# Redesigning a minibinder for pyridoxamine 5'-phosphate oxidase

The target was pyridoxamine 5'-phosphate oxidase from Flavobacteriaceae, of an enzyme family known for making the active form of vitamin B6. The site was a face built mostly of β-strands, with neighboring loops and helices.

Target sequence, possibly a single domain: MLNDLFTETWKELECGAREENHPFNICSLATFETPTQIKQRFVNLRKVTKKKSLLFYTDIRSSKIEHLRANPAASVVFYNHLLHLQLFLRGKIKLHTDDELWEDHRLKVDGRSINDYNTKYPPGKKIKNPLEVKRTNDLNFAVLELVPDGIEYLKLRAEPNRLRALFEKKDEEWEKTFLIP

Starting binder, 71 residues: QSAMEEMQRDLQRMFDEMLREARRSSGDVSSSQLLELAAMAFHMFMQSFMARNGGSFSDDDLEVTLSFDDH

Co-folded model of the target and the binder:
């Protein structure tokens, strides 16, 4: 049973990265801004790697880049309302800004997605008029790789009761246990 | 802007309550637990917003900041 929940977890994450309109296409990402401040935002799940890491894209000029260099701890929450499934993943983010992984993913950014990374000024700059957003031919791109060390699985409408499980990575192995929901 | 400021205040209040309860139960709260509490608070608020607004989101949409004290 625990192995089935673990298999379901990674199958759903992989579908979320690959399939259009999957509920796991988007999640909330929490990172530290300072030791006493946490920033959260939506990010799009771009890939689940063979090593069970999660890839997200961001603007390389974003303040989160410097904050993650100072403290790489991060967590994400996914919710699938059709399955009533919540996944919470915790771990550390590796930044990719100029390596082979970065280059491979940079080449996949096309069409309307280019506009997420081609603004003249960095995201978060104050403006008075939302129509003042200038764009360039530069692609200000970075890849965030979440390497999870813990996953909480919560299925809210399982019978006879909710199912809650914890998956924790130790060395190269995942330890699995049920939790009281 | 006013709706975002209200959302941020409500999220901050919910996070403060959750953190207070966590500290009451176990004392010290780790960085991992802080991130978990923040993620849970954000998720609870955003379920109804996502249901009303549908469609796709850009990266970094609906960015908020939660503040807390050193314990």
């Amino acid at each position: 049973m625990l192995n089935d929940l673990f298999t379901e977890t990674w199958k759903e994450l992989e579908c979320g990265a690959r399939e259009e309109n999957h509920p796991f296409n988007i999640c909330s990402l929490a990172t530290f801004e300072t030791p006493t401040q946490i920033k959260q935002r939506f990010v799009n799940l771009r890939k689940v790697t063979k090593k069970k890491s999660l890839l997200f894209y961001t603007d390389i000029r974003s303040s989160k880049i410097e904050h993650l260099r100072a403290n790489p701890a991060a967590s994400v929450v996914f919710y699938n309302h059709l399955l009533h499934l919540q996944l919470f993943l915790r771990g550390k983010i590796k930044l990719h800004t100029d390596d082979e992984l970065w280059e491979d993913h940079r080449l996949k950014v096309d069409g309307r997605s280019i506009n997420d990374y081609n603004t003249k000024y960095p995201p978060g700059k104050k403006i008075k008029n939302p129509l003042e957003v200038k764009r360039t031919n530069d692609l200000n791109f970075a890849v965030l790789e979440l390497v999870p060390d813990g996953i909480e699985y919560l299925k809210l409408r399982a019978e006879p009761n909710r199912l809650r499980a914890l998956f924790e990575k130790k060395d190269e192995e995942w330890e699995k246990t049920f939790l009281i929901p | 802007q006013s709706a975002m400021e209200e959302m941020q205040r409500d999220l901050q209040r919910m996070f403060d309550e959750m953190l207070r309860e966590a500290r009451r139960s176990s004392g010290d709260v780790s960085s991992s637990q802080l991130l978990e509490l923040a993620a849970m608070a954000f998720h609870m608020f955003m379920q109804s917003f996502m249901a009303r607004n549908g469609g796709s989101f850009s990266d970094d949409d609906l960015e908020v900041t939660l503040s807390f004290d050193d314990h």

The binder laid its second helix across this face, then ran a loop and a short strand alongside the target's T36 to N44. Every structure and binding outcome here was computed, with no affinity measurements behind them. Each candidate was built on the incumbent, the best design up to that point, and compared with it.

## S32A

Carrying S32A, the binder formed a predicted interaction that matched the incumbent's. The helical serine had only grazed the target's R90, and alanine brushed R90 and S75, so the hydroxyl seemed to contribute little. The swap was not kept.

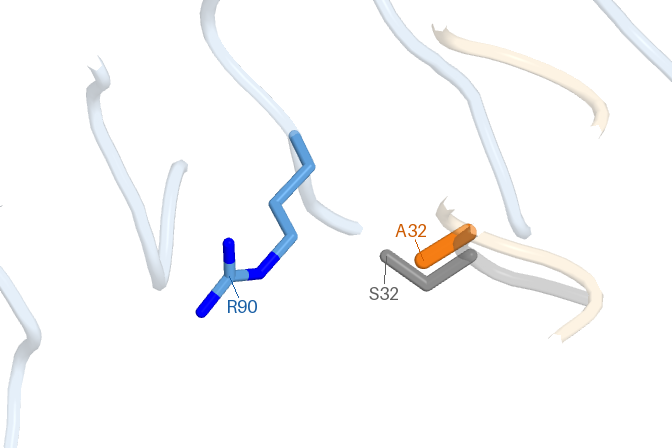
S32A beside the target's R90, with the old side chain gray, the new one orange and target residues blue. Only one of the repeated predictions is pictured each time, with dashes for its possible hydrogen bonds; the discussion ignores those that don't recur across predictions.

## D60P

D60P modified the binder's loop, and predicted affinity held steady. Aspartate had made a salt bridge to the target's K64, a hydrogen bond to T58 and a backbone pairing with F42. Proline, which has no charge or backbone NH, merely skimmed the target's F42. Those polar links were apparently dispensable, but the incumbent stayed.

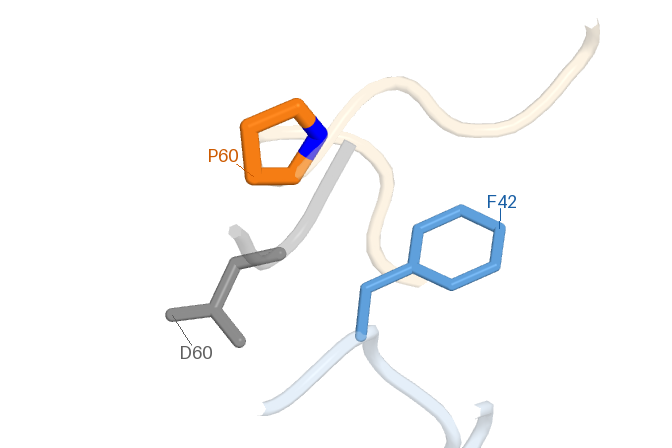
D60P near the target's F42, with the old binder laid onto the new pose.

## E36Y

With E36Y included, the binder was expected to track the incumbent closely. The helical glutamate had rested on the target's F88, near the like-charged E152. Tyrosine touched both and removed the potential repulsion, yet brought no net benefit and was set aside.

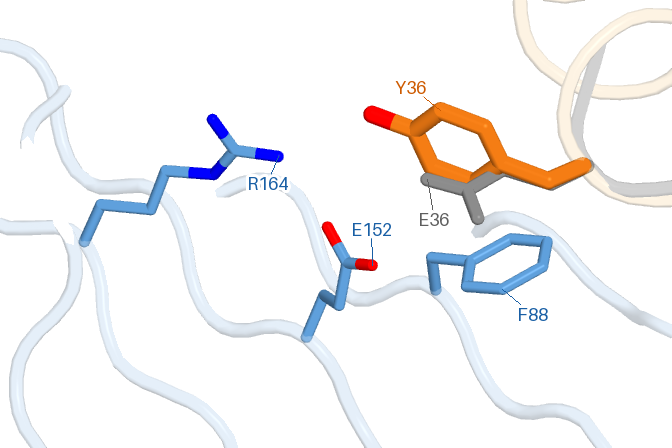
E36Y with the target's F88, E152 and R164.

## D59H/F68L

Carrying D59H/F68L, the binder had a far weaker predicted interaction and could not be placed reliably. Its D59 had bonded to the target's N44, R46 and Y117, while its F68 had nestled among F32 and P35 to I38. Leucine may have filled that niche poorly, but the rejected swaps came together, so neither could be blamed alone.

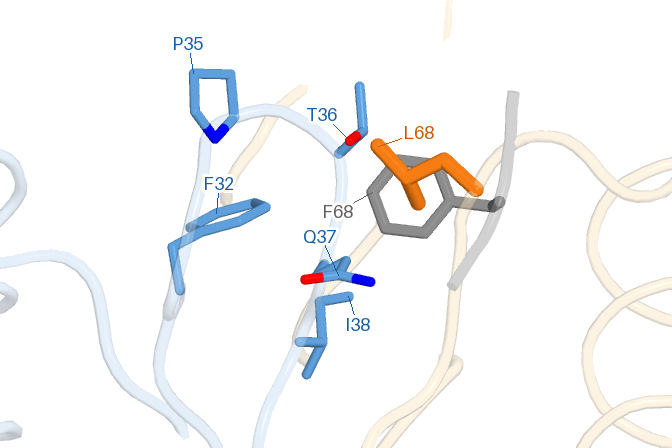
F68L with the target's F32, P35, T36, Q37 and I38.

## L34I/S58A

After L34I/S58A, modelled affinity was about unchanged. Isoleucine exchanged leucine's contact with the target's F32 for a faint one with I38, and alanine gave up serine's hydrogen bond to the target's D116. Neither original contact looked essential, and the pair was not adopted.

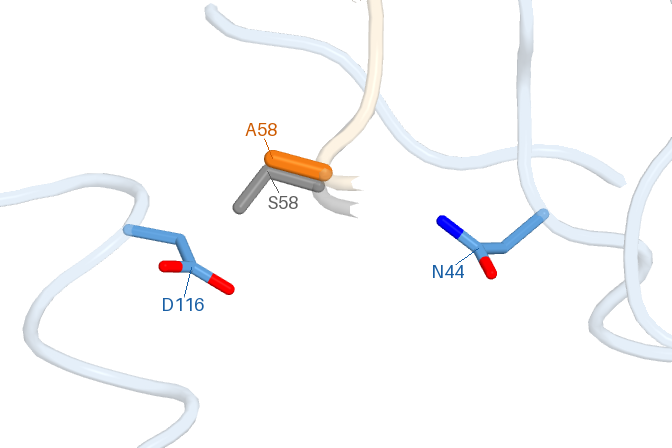
S58A with the target's N44 and D116.

## S67V

With S67V in its strand, the binder was predicted to underperform the incumbent. Serine had hydrogen-bonded to the target's Q37, whereas valine could only lean against it. The binder's E63 also lost its salt bridge to the target's K39. Although valine generally suits strands, a polar partner for Q37 seemed more useful, and serine stayed.

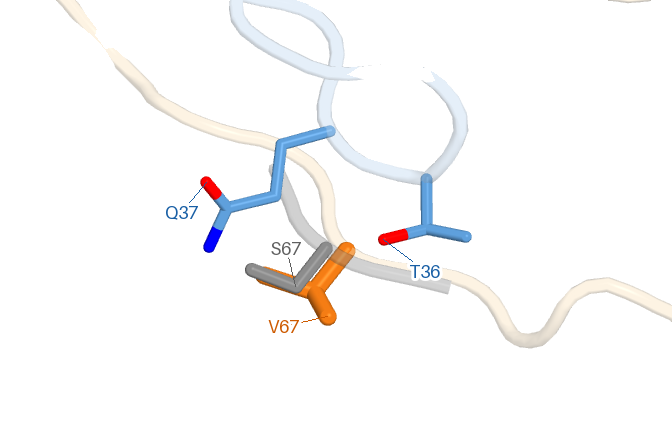
S67V with the target's T36 and Q37.

## S31D

Carrying S31D, the binder formed a stronger computed interaction than the incumbent did. Like serine, the aspartate lay against the target's F32, but it also hydrogen-bonded to N71. A carboxylate is a good acceptor for an asparagine amide, which may explain the gain, though the bond came and went in later models. This candidate became the incumbent.

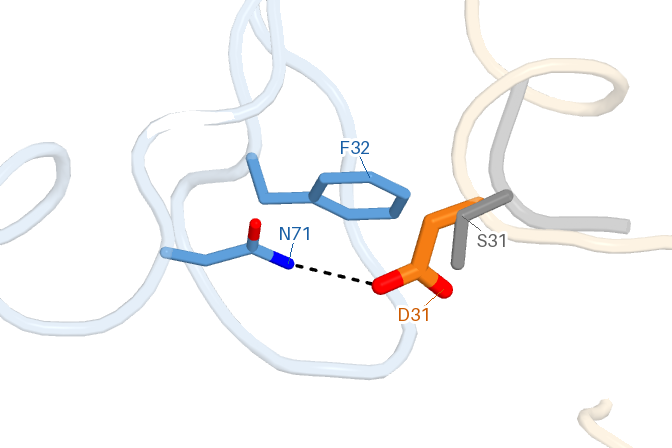
S31D with the target's F32 and N71.

## L62Y

L62Y put an aromatic ring in the binder's loop, and predicted affinity held level. Leucine and tyrosine both lay against the target's F42, so the ring seemed to duplicate an existing contact. The binder's M50 also reached the target's I26, but the swap was left behind.

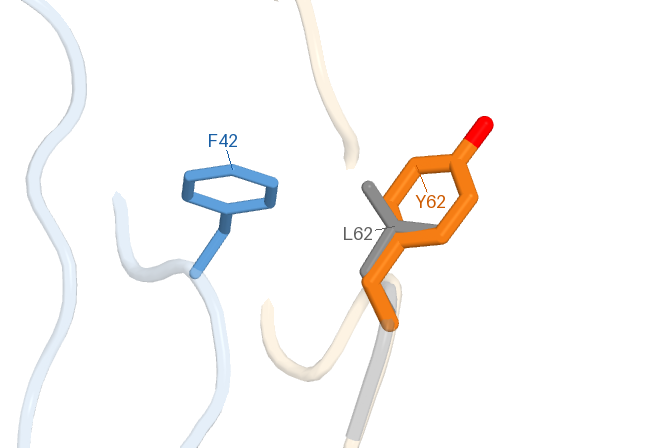
L62Y beside the target's F42.

## D60N

With D60N, the binder was expected to fall short of the incumbent. Asparagine abandoned the target's R41, F42 and K64 for the backbone of D116 and contact with P123. The binder's D61 and L62 let go of the target's F42, and its S67 lost Q37. Since proline had been tolerated here, lost charge was an unlikely explanation; asparagine may instead have drawn the loop into a poorer arrangement. Aspartate was retained.

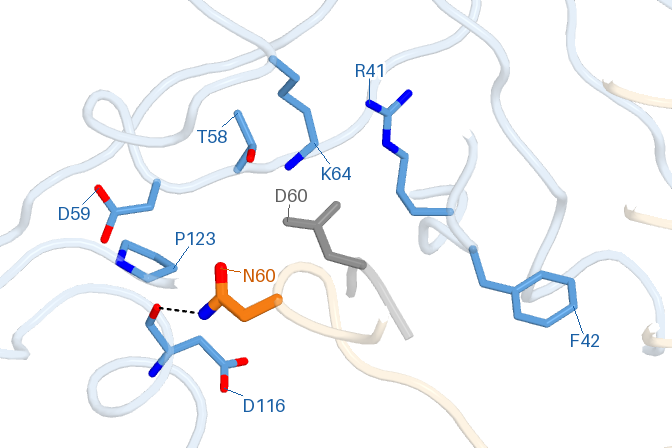
D60N with the target's R41, F42, T58, K64, D116 and P123.

## Q47L/V64L

Carrying Q47L/V64L, the binder made a stronger predicted interaction. In the helix, L47 touched the target's Y79 more lightly than glutamine had, and in the strand, L64 preserved the backbone pairing with the target's Q40. Meanwhile the binder's H43 moved off Y79 and hydrogen-bonded to the target's S28. The swapped residues' own contacts did not explain the gain, which may have come from this reseating. Neither could be credited separately, and both were carried forward.

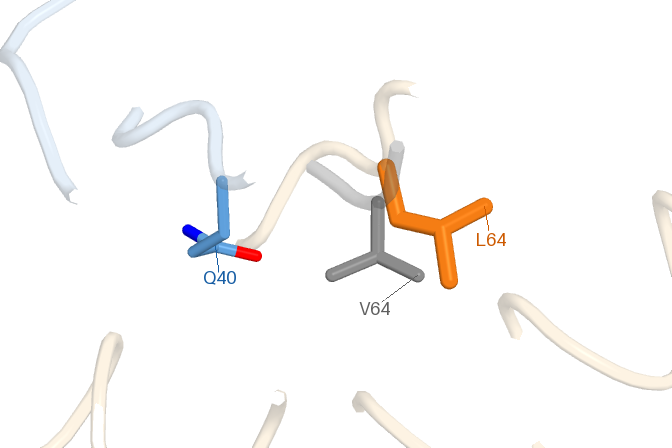
V64L beside the target's Q40.

## H43L

H43L changed the middle of the binder's helix, and predicted affinity fell sharply. Histidine had contacted the target's V77 and hydrogen-bonded to S28. Leucine touched V77, Y79 and Q86, but its hydrocarbon side chain could not replace that bond. The spot apparently needed polarity as well as bulk, so histidine stayed.

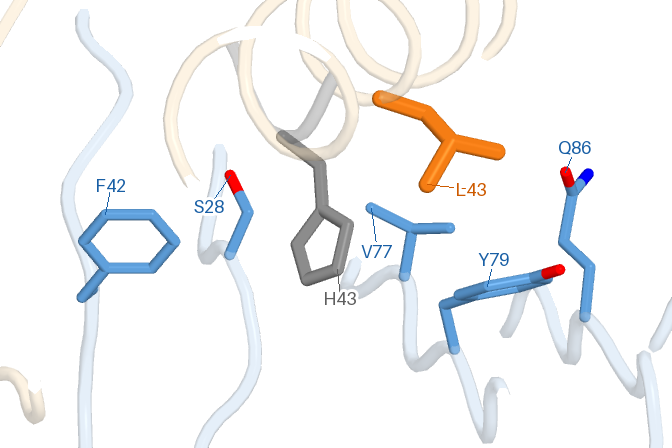
H43L with the target's S28, F42, V77, Y79 and Q86.

## D59Y

With D59Y, the binder was computed to keep pace with the incumbent. Aspartate's hydrogen bond to the target's N44 and salt bridge to R46 gave way to tyrosine resting on F42, while the binder's F57 and D60 lost links to the target. Nonpolar contact may have offset these losses. The swap was not kept.

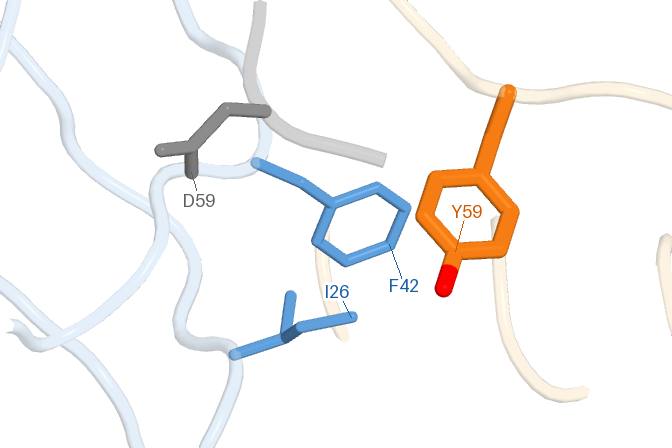
D59Y with the target's I26 and F42, the old binder laid onto the new pose.

## E36D

Carrying E36D, the binder formed a stronger predicted interaction. In the incumbent, glutamate touched the target's F88 and by now formed a salt bridge with R90, but still sat near E152. The shorter aspartate kept both favorable contacts, added a hydrogen bond to the target's S75 and no longer approached E152. Tyrosine had removed the repulsion without benefit, so a well-placed carboxylate was the likelier explanation. This became the incumbent.

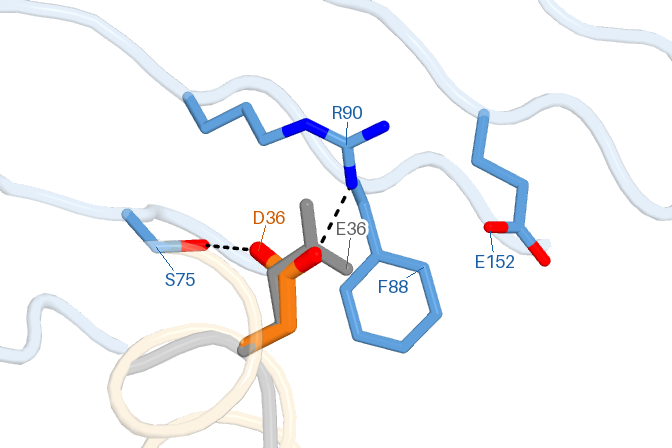
E36D with the target's S75, F88, R90 and E152.

## F68Y

F68Y added a hydroxyl to the binder, and modelled affinity stayed level. Tyrosine kept the backbone pairing with the target's T36 and the contacts with Q37 and I38, lost F32, and hydrogen-bonded to the backbone of P35. Either ring seemed to suit the niche, and phenylalanine remained.

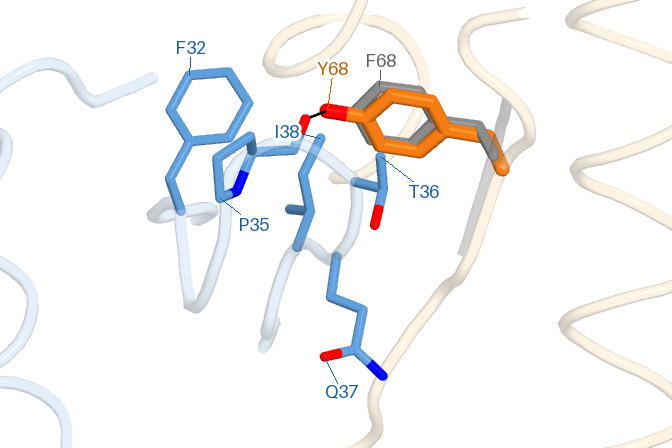
F68Y with the target's F32, P35, T36, Q37 and I38.

## D59W/D60S

With D59W/D60S, the binder was expected to perform much like the incumbent. Salt bridges to the target's R46 and K64 vanished, and serine found no lasting partner. Tryptophan covered the target's I26 and F42, perhaps standing in for the binder's F57, which left the latter. The loop again seemed able to trade charge for nonpolar contact, but the pair was not adopted.

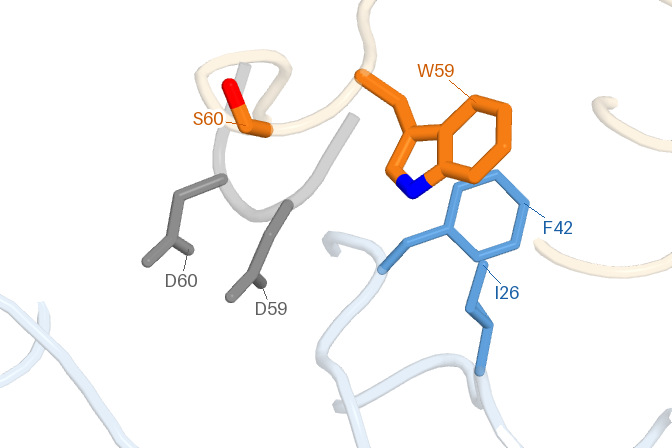
D59W/D60S with the target's I26 and F42, the old binder laid onto the new pose.

## L34V/A39Q

Carrying L34V/A39Q, the binder had a much weaker predicted interaction, with no trustworthy docked position. Its L34 had only brushed the target's I38, while its A39 sat against V77. Glutamine may have been too large and polar for that spot, though valine's share could not be separated. Both were discarded.

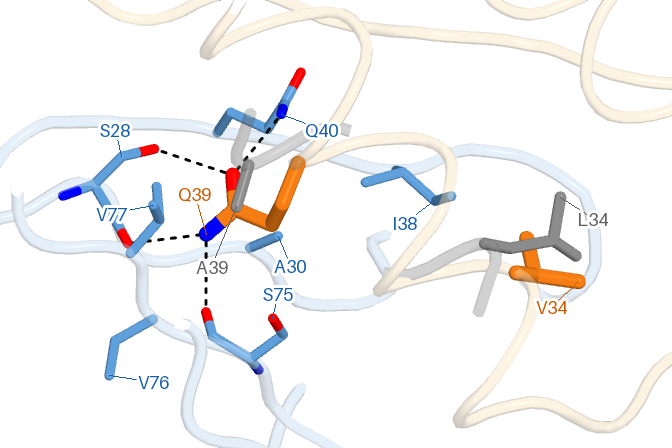
L34V/A39Q with the target's S28, A30, I38, Q40, S75, V76 and V77.

## F42I/G55P

After F42I/G55P, predicted affinity dropped steeply. The binder's F42 had spanned the target's S28, Q40, R41 and F42, whereas isoleucine reached only Q40. Proline grazed the target's I26, where glycine had made no lasting contact, and the binder's H43 lost S28. Removing the broad ring was a plausible cause, but so was stiffening the loop. The incumbent stood.

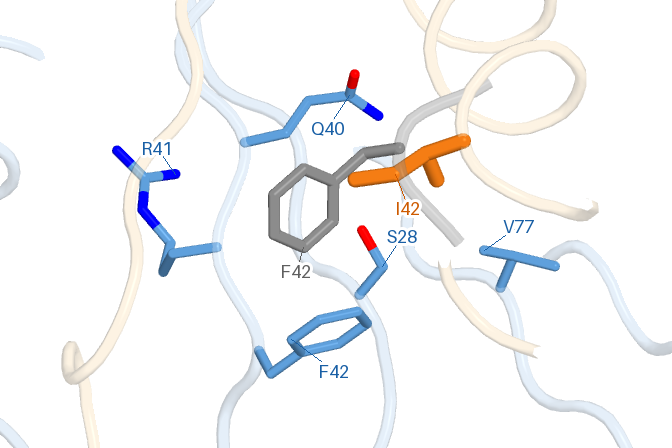
F42I with the target's S28, Q40, R41, F42 and V77.

## A39S

With A39S, the binder was predicted to trail the incumbent by a wide margin. Serine kept alanine's contact with the target's V77, touched F88 and even hydrogen-bonded to S75. However, the binder's H43 lost the target's S28, and its D36 left F88. Even a hydroxyl seemed enough to unsettle the helix, consistent with the candidate carrying glutamine here. Alanine stayed.

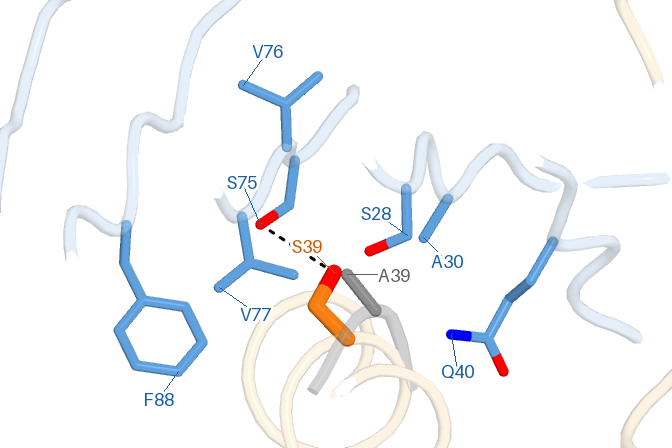
A39S with the target's S28, A30, Q40, S75, V76, V77 and F88.

## The final design

The best design overall carried S31D/E36D/Q47L/V64L. It was predicted to bind far better than the starting binder, with a confidently modelled interface.

Final sequence: QSAMEEMQRDLQRMFDEMLREARRSSGDVSDSQLLDLAAMAFHMFMLSFMARNGGSFSDDDLELTLSFDDH

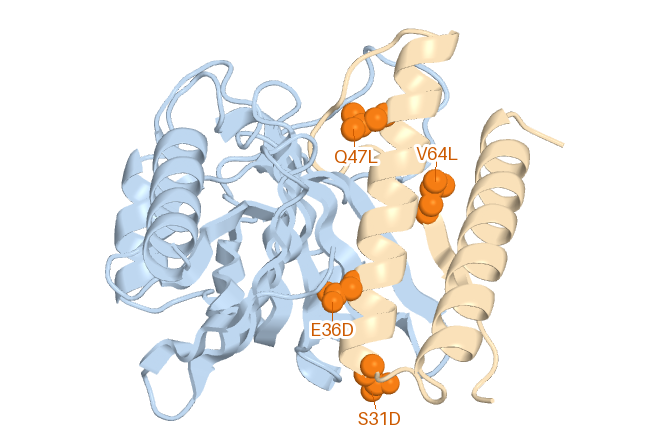
The whole final complex, with the target pale blue, the binder pale orange and side chains that differ from the start shown as orange spheres.

## What this target wanted from a binder

The predictions favored a helix seated closely on the target's strands, with alanine at binder position 39 against V77 and histidine at 43 bonding to S28. Aspartates were preferred at binder position 31, beside the target's F32, and at 36, between S75 and R90. The binder's F42 covered a broad patch and its L35 lay among the target's A30, F32 and I38, though neither was tested alone.

Along the binder's strand, the models paired its backbone with the target's Q40, I38 and T36. They favored serine at binder position 67 and accepted phenylalanine or tyrosine at 68. Leucines at 47 and 64 were supported only as a pair. The loop was more permissive, tolerating aromatics at 59 and 62 and the loss of its salt bridges from 59 and 60.

The predictions argued against a larger or polar residue at binder position 39, leucine at 43, valine at 67 and asparagine at 60, as well as the pairs D59H/F68L and F42I/G55P. A new hydrogen bond appeared to help only when the surrounding contacts survived it.